Client: The target is BlaR1, the beta-lactamase regulatory sensor-transducer from Bacillales.

Target sequence: MIKKNEKYELYGKTGTGIVNGKYNNGWFVGYVITNHDKYYFATHLSDGNPSGKNAELISEKILKEMGVLNGQ

Starting antibody Fv: VH: DVQLVESGGGLVQPGGSRKLSCAASGFTFSDYRMHWVRQAPEKGLEWVAYIGIGGTNKYYADTVKGRFTISRDNPKNTLFLQMTSLRSEDTAMYYCARENFDEDVMALFMDVWGAGTTVTVSS VL: DIQLTQSPASLAVSLGQRVTISCRASESVTIFGMLVLQWYQQKPGQPPKLLIYAASNLHSGVPARFSGSGSGTDFSLNIHPVEEDDIAMYFCQQNFKYPYTFGGGTKLEIK

This is the structural model for those sequences.
């Protein structure tokens, strides 16, 4: 998965573990490139609604709150 | 055919300026990060700068920071390197390179290179 | 900055032999299973050409006699069997963090 714009370039991939027809864990691993640096991350979910998609969404929210996705 | 062609090199005095161009063809230029890499005569490779797809994400090697400016004109499929305050240490073959991505292994790599253009800084 | 030290600086081998070129990084270029090291070939008078990315993945069109291995700080490029067309300089490169850096190069000759 790739998301690119004027401020950042996010590269990542997801995985979802399913046990007994239910999401059991989710992960999102990757890096984001900005003017300042290349930031590596890994997010793992095992509770709540632990899908790879939710791991991706949470990772992006955290990166935004840290200011990484603002081109900073 | 995917191709990169550099131009704008030549002889320049110390303290002078020079603008290099890199013409891209055979691919959607605006989708790719681009790099400048240089090689002094009979020396190794030195990464100079990169530029993101939108032209605002830029990063420079410390050896050129403040003197060189990387830019791109996506409608014209052209990458640029504006060089100022040139020194003898900047004498090199300058290559432009396209960066590509393999999602399976999460890798970035420079898969297409131009033939280079030579800048010689001499008094 | 991450320094890449290649060895040997040069070597000469007979056609058909095995060559191993070493690249040692001053710090790990592996994170979360991602191997952030490439190999390039540069023949005389030509630009660099990508051979291997992410330590061991052959770029499209590269012959299977080239292979790469390693992780962390120690990486190798293997050529077996060596052919006349392999006379070149070989460079490792990391893009784990800025600035991107290259090894000093290894010159391969056929004796």
């Amino acid at each position: 998965m790739i998301k690119k714009n004027e401020k950042y370039e996010l590269y990542g991939k997801t995985g979802t573990g399913i046990v007994n027809g239910k999401y059991n864990n989710g992960w999102f691993v990757g890096y984001v490139i900005t003017n300042h640096d290349k930031y590596y991350f890994a997010t793992h979910l095992s509770d709540g609604n632990p899908s790879g998609k939710n791991a991706e969404l949470i990772s992006e929210k955290i990166l935004k709150e840290m200011g990484v996705l603002n081109g900073q | 055919d995917v191709q990169l062609v550099e131009s704008g090199g030549g002889l320049v005095q110390p303290g002078g300026s020079r603008k290099l161009s890199c013409a891209a063809s055979g691919f959607t230029f605006s989708d790719y990060r681009m790099h400048w890499v240089r090689q002094a005569p009979e020396k190794g490779l030195e990464w100079v700068a990169y530029i993101g797809i939108g032209g605002t994400n830029k990063y420079y090697a410390d050896t050129v920071k403040g003197r060189f400016t990387i830019s791109r004109d996506n409608p014209k499929n052209t990458l640029f390197l504006q060089m100022t305050s040139l020194r003898s240490e900047d004498t090199a073959m300058y290559y432009c390179a396209r960066e590509n991505f393999d999602e399976d292994v999460m890798a970035l790599f420079m898969d297409v290179w131009g033939a280079g253009t030579t800048v010689t800084v001499s008094s | 900055d991450i320094q890449l030290t290649q060895s040997p600086a040069s070597l000469a081998v007979s056609l058909g032999q095995r060559v191993t070129i070493s690249c040692r990084a001053s710090e790990s270029v592996t994170i979360f299973g991602m191997l952030v090291l490439q190999w390039y070939q540069q023949k005389p008078g030509q630009p660099p050409k990508l051979l291997i990315y992410a330590a061991s993945n052959l770029h499209s069109g590269v012959p299977a006699r080239f292979s790469g291995s390693g992780s962390g700080t120690d990486f190798s490029l293997n050529i077996h069997p060596v052919e006349e067309d392999d006379i070149a300089m070989y460079f490792c490169q990391q893009n784990f963090k800025y600035p991107y850096t290259f090894g000093g190069g290894t010159k391969l000759e056929i004796k």

Consultant: All the structures and binding effects here are computer predictions, not measurements.

Client: With the heavy (HC) and light (LC) chains each numbered sequentially, the first trial combines HC N57D and LC F32Q. HC Asn57 rests against the target's Thr34 and Asn35, and LC Phe32 against Tyr40, Phe41 and Ala42. What happens?

Consultant: It ranks worse than the start, with no reliable pose. A new charge beside the target's loop or the loss of an aromatic ring could be responsible.

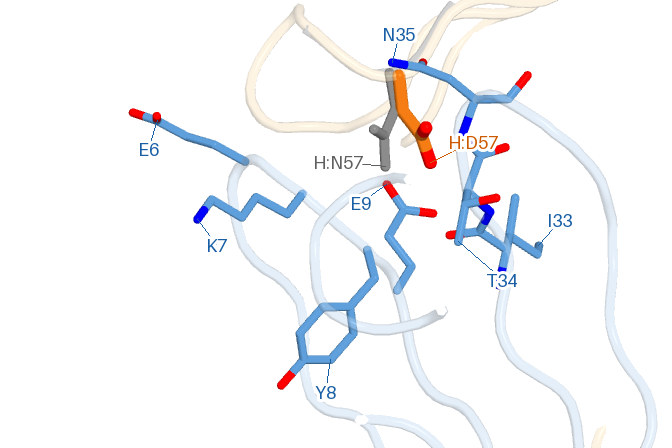
HC N57D overlaid on the earlier pose near target Thr34 and Asn35, with the old side chain gray, the new one orange and target residues blue. Each close-up shows one of several predicted models, with close polar atoms joined by dashes; the text counts only contacts that most of the models share.

Client: What about LC M34W with LC F96V? Met34 touches target Gly30, Tyr31 and Tyr40, while Phe96 packs against Tyr40 and hydrogen-bonds to it through the backbone.

Consultant: The ranking hardly moves, so the start remains the working design. Trp34 adds target Val29, and Val96 keeps both interactions with Tyr40. Both sites seem to accept other hydrophobic shapes.

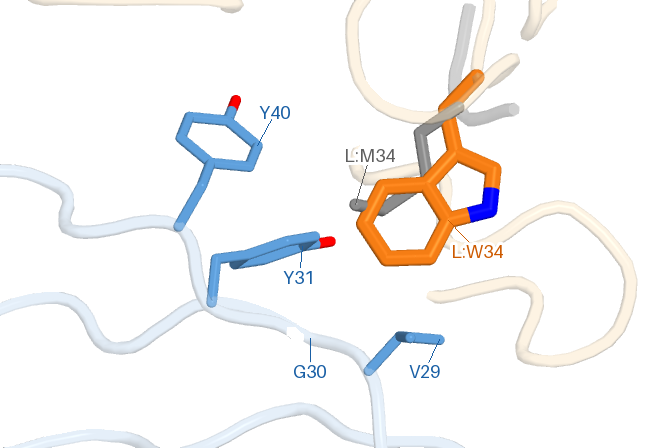
LC M34W with target Val29, Gly30, Tyr31 and Tyr40.

Client: Next come HC R33M and HC E103V. Arg33, in CDR-H1, forms a salt bridge with target Glu9 and touches Ile33. Glu103, in CDR-H3, hydrogen-bonds to the backbone of target Met1.

Consultant: The modelled interaction gets weaker, and the antibody cannot be placed with confidence. Neither hydrophobic replacement can supply those polar bonds, which may explain it.

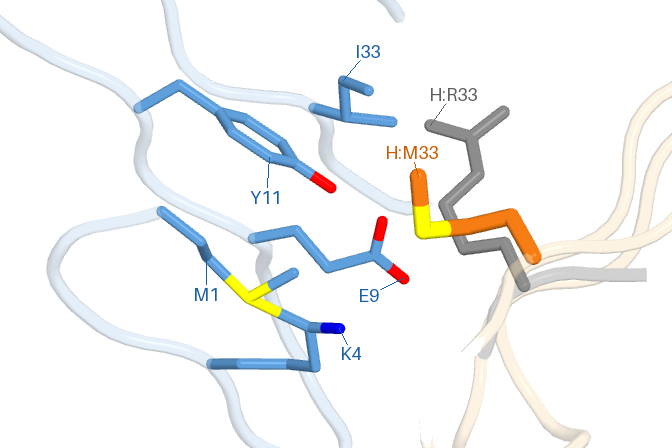
HC R33M near target Glu9 and Ile33.

Client: Suppose that same glutamate gets HC E103D, together with HC L108F, where the leucine lies against target Tyr11 and Tyr31?

Consultant: That ranks worse, again without a trustworthy pose. Aspartate may be too short to reach Met1, or phenylalanine too bulky beside the tyrosines.

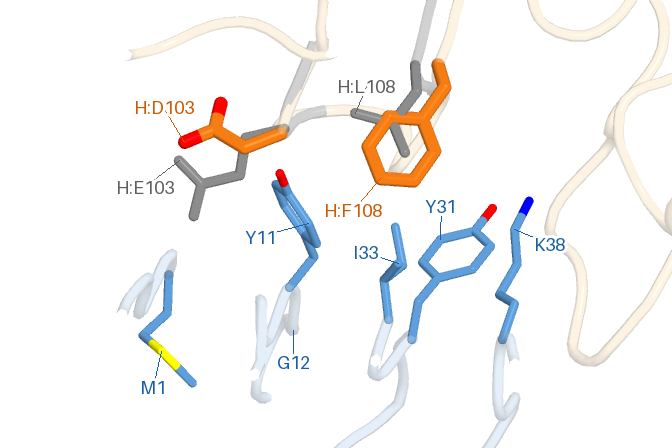
HC L108F and HC E103D with target Met1, Tyr11 and Tyr31.

Client: How do HC N57S and LC I31V fare? Asn57 sits by target Thr34 and Asn35, and Ile31 leans on Tyr40.

Consultant: The modelled interface deteriorates, and the pose is uncertain. Both side chains shrink, so lost packing is plausible at either site.

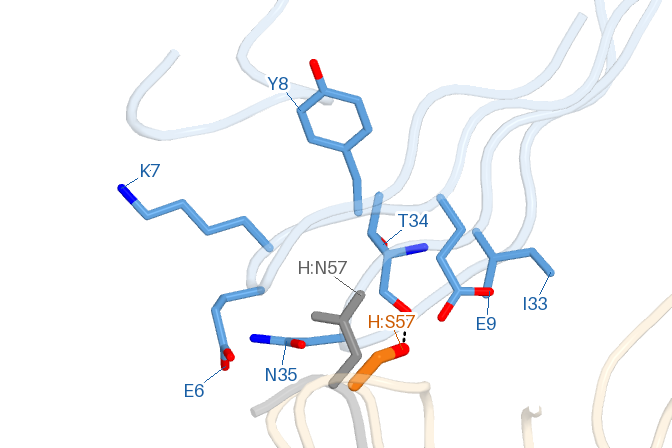
HC N57S near target Ile33, Thr34 and Asn35.

Client: Now HC T56G and LC Y98L. Thr56, in CDR-H2, hydrogen-bonds to target Glu6's backbone and, through its own backbone, to Asn35. Tyr98, in CDR-L3, packs against target Asp37.

Consultant: The modelled interaction gets much stronger, and this becomes the working design. Gly56 keeps the Asn35 bond but loses threonine's bond to Glu6, and Leu98 still touches Asp37. The contacts don't explain the gain, though glycine might let the loop settle more comfortably.

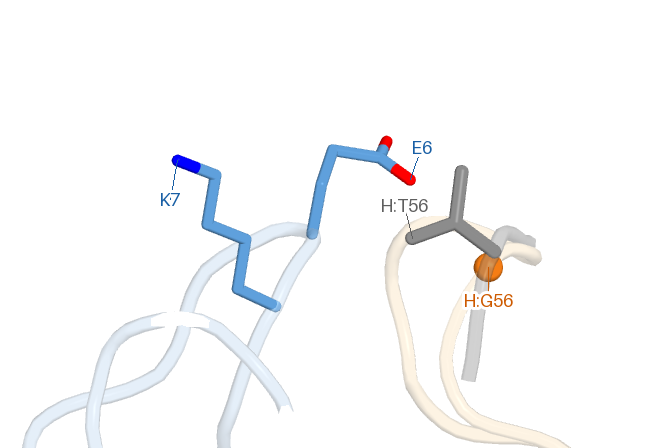
HC T56G beside target Glu6 and Lys7.

Client: On that design, what do HC I53A and LC L98Q do? Ile53 touches target Lys4 and makes a backbone hydrogen bond to Glu9, and Leu98 has its Asp37 contact.

Consultant: The pair ranks better and is carried forward. Ala53 gives up Lys4 but keeps the Glu9 bond. Gln98 still meets Asp37 and adds a hydrogen bond to target Lys38's backbone, while HC Asn57 gains one to Asn35. An amide probably suits this polar loop, although either mutation could drive the gain.

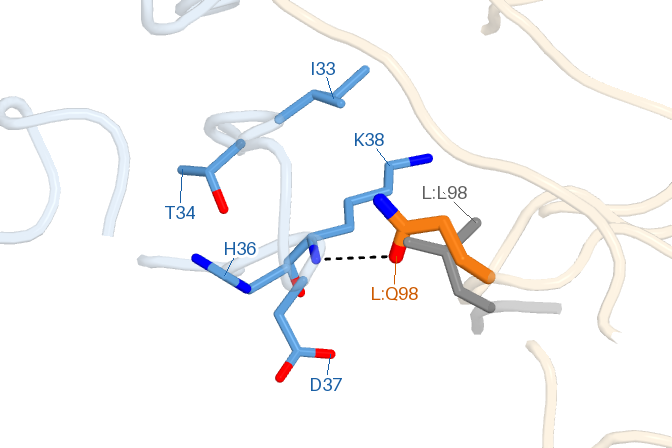
LC L98Q with target His36, Asp37 and Lys38.

Client: And HC Y50F with LC N95D? Tyr50 packs against target Ile33 and hydrogen-bonds to Thr34's backbone. Asn95 makes a backbone hydrogen bond to target Lys38.

Consultant: The modelled interface improves, so both join the working design. Phe50 keeps the packing and loses the hydrogen bond. Asp95 retains its backbone bond and adds a salt bridge to Lys38, while LC Gln98 switches its backbone partner from Lys38 to His36. The charge pairing is a likely contributor, but it isn't tested alone.

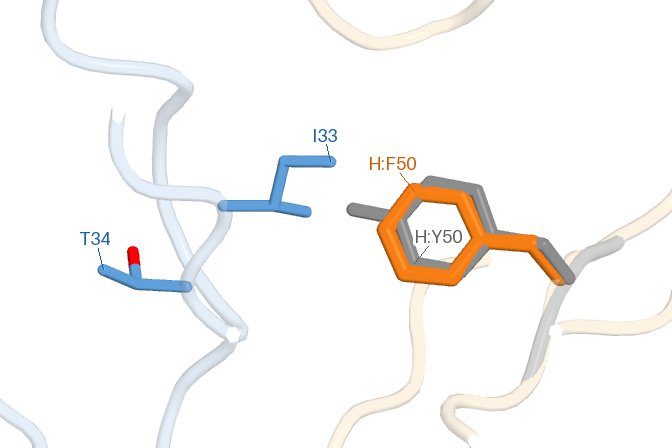
HC Y50F with target Ile33 and Thr34.

Client: In CDR-L1, take LC L35K and LC V36F. Leu35 has no lasting contact with the target, and Val36 only grazes Lys38 and Tyr40.

Consultant: They rank level with the working design and aren't kept. Lys35 finds no steady partner. Phe36 packs against target Tyr31 and Tyr40, but LC Met34 loses Tyr40, so one contact may simply displace another.

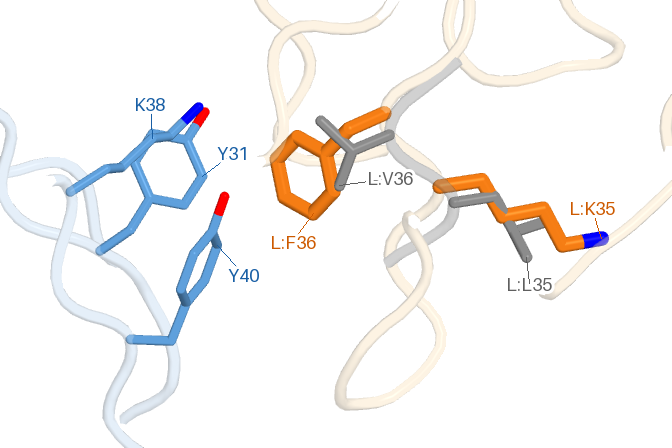
LC V36F and LC L35K near target Tyr31, Lys38 and Tyr40.

Client: What if LC V36F comes with HC F101Y, whose phenylalanine rests on target Ile2 and Tyr11?

Consultant: The modelled interaction is about as strong as before, and neither is adopted. Tyr101 keeps the same partners, suggesting that the hydroxyl adds little, and Phe36 again reaches both tyrosines. In CDR-H2, Asn57 gains a hydrogen bond to target Glu9, while Ala53 and Gly56 lose backbone bonds.

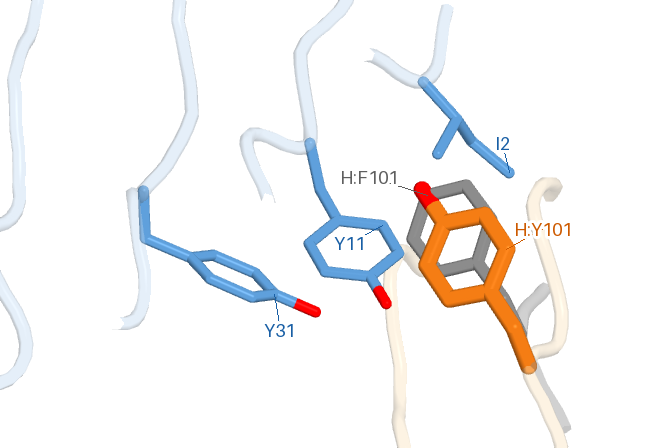
HC F101Y with target Ile2, Tyr11 and Tyr31.

Client: And LC V36F with HC N100S, at a CDR-H3 position without steady target contact?

Consultant: No real change in rank, so the working design stands. Ser100 also stays clear of the target, and Phe36 meets Tyr31 and Tyr40 as Met34 loses Tyr40. The extra ring brings no net gain in any of these pairings.

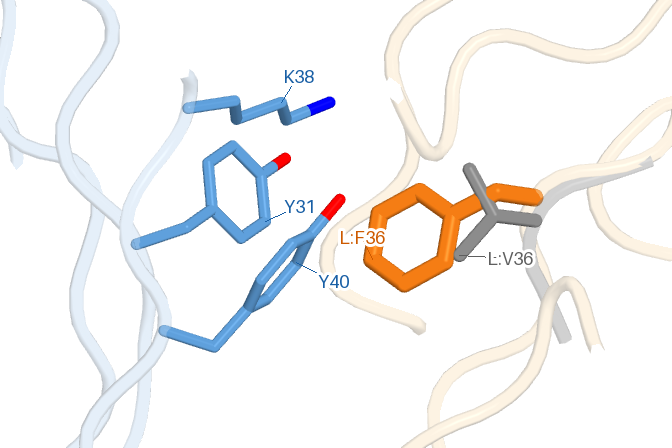
LC V36F with target Tyr31, Lys38 and Tyr40.

Client: Then there are HC G55S and LC H59A. Gly55 just brushes target Glu6, and His59, in CDR-L2, has no stable target contact.

Consultant: The modelled interface is essentially as good as it was, and these are left out. Ser55 still only skims Glu6, and Ala59 engages nothing consistently, so both changes probably fall outside the important contacts.

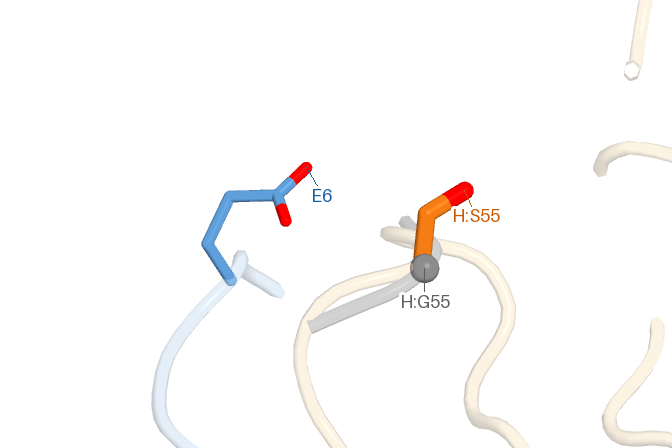
HC G55S beside target Glu6.

Client: How about HC K58T with LC I31V? Lys58's backbone hydrogen-bonds to target Asn35, and Ile31 packs against Tyr40.

Consultant: This one ranks worse. Both contacts survive, so they don't account for the drop. Each trial containing I31V falls behind, hinting that isoleucine's extra bulk matters, but that mutation never appears alone.

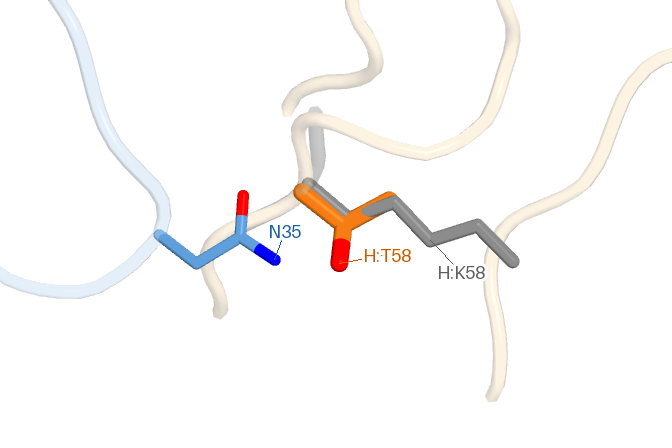
HC K58T with target Asn35.

Client: What comes of HC R33Y and HC D104G? Arg33 holds the salt bridge to target Glu9, and Asp104 makes a backbone hydrogen bond to Lys13.

Consultant: The modelled interaction gets far weaker, and no dependable pose emerges. Like methionine, tyrosine lacks the positive charge to pair with Glu9. Glycine may also loosen CDR-H3, so the cause could be shared.

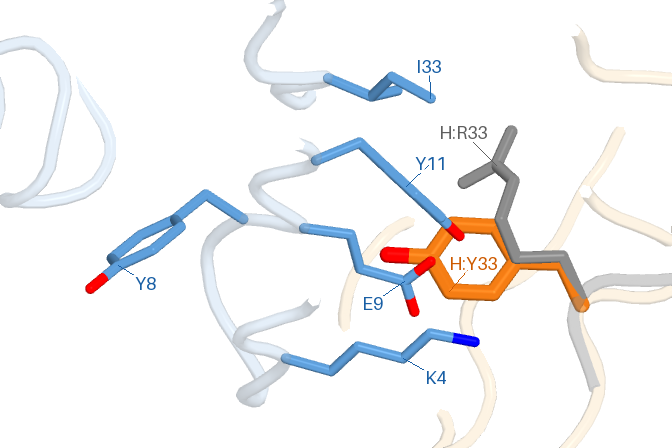
HC R33Y overlaid on the earlier pose near target Glu9, Tyr11 and Ile33.

Client: And HC G52H with HC G55K? These CDR-H2 glycines lightly touch target Glu9 and Glu6, respectively.

Consultant: The modelled interface deteriorates sharply. His52 presses against target Glu9, Ile33 and Thr34, while Lys55 has no steady contact. HC Arg33 loses its packing against Glu9, Gly56 its bond to Asn35, and Asn57 its backbone bond to Glu6. Histidine may crowd the site, or lysine may disturb a turn that tolerates serine.

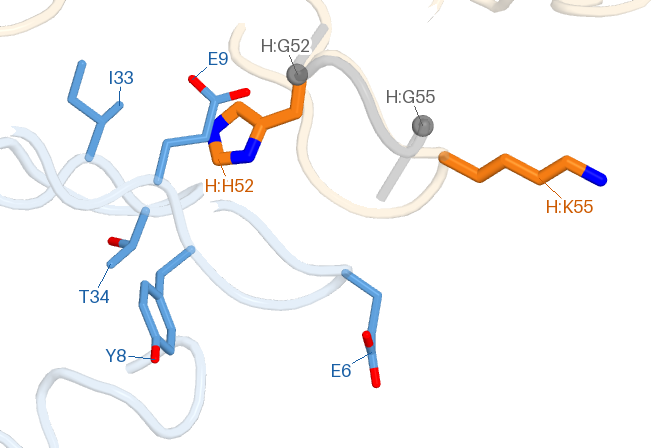
HC G52H and HC G55K with target Glu6, Glu9, Ile33 and Thr34.

Client: Which design comes out best overall?

Consultant: The one carrying HC Y50F, I53A and T56G with LC N95D and Y98Q. It ranks far better than the start, and its predicted interface is moderately confident.

Final sequence: VH: DVQLVESGGGLVQPGGSRKLSCAASGFTFSDYRMHWVRQAPEKGLEWVAFIGAGGGNKYYADTVKGRFTISRDNPKNTLFLQMTSLRSEDTAMYYCARENFDEDVMALFMDVWGAGTTVTVSS VL: DIQLTQSPASLAVSLGQRVTISCRASESVTIFGMLVLQWYQQKPGQPPKLLIYAASNLHSGVPARFSGSGSGTDFSLNIHPVEEDDIAMYFCQQDFKQPYTFGGGTKLEIK

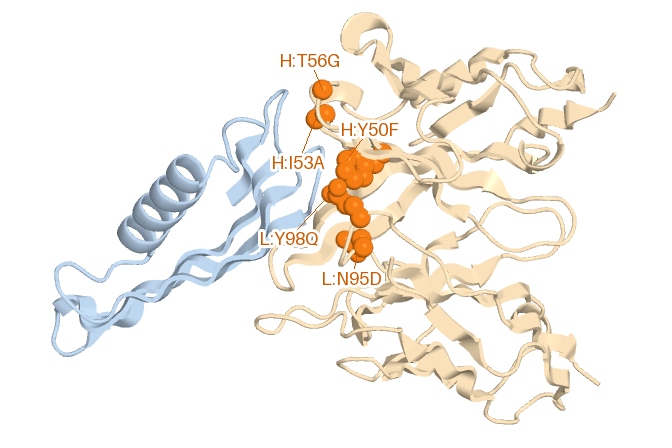
The whole final complex, with the target pale blue, the binder pale orange and side chains that differ from the start as orange spheres.

Client: So what does this target want from a binder?

Consultant: The predictions favor hydrophobic side chains over its strands: HC Phe101, Met106 and Leu108 around target Tyr11 and Tyr31, HC Phe50 on Ile33, and LC Ile31, Phe32, Met34 and Phe96 around Tyr40. They favor opposite charges, with HC Arg33 facing Glu9 and LC Asp95 facing Lys38. Along the target's loop from Thr34 to Asp37, they favor hydrogen-bonding amides at HC Asn57 and LC Gln98, with small residues at HC 52, 53 and 56 keeping CDR-H2 compact.

They argue against removing HC Arg33's charge, replacing HC Asn57 or Glu103, shortening LC Ile31, or adding bulk at both HC 52 and 55. An aromatic ring at LC 36 offers no predicted benefit. Because the mutations come in pairs, each single-position preference remains an inference.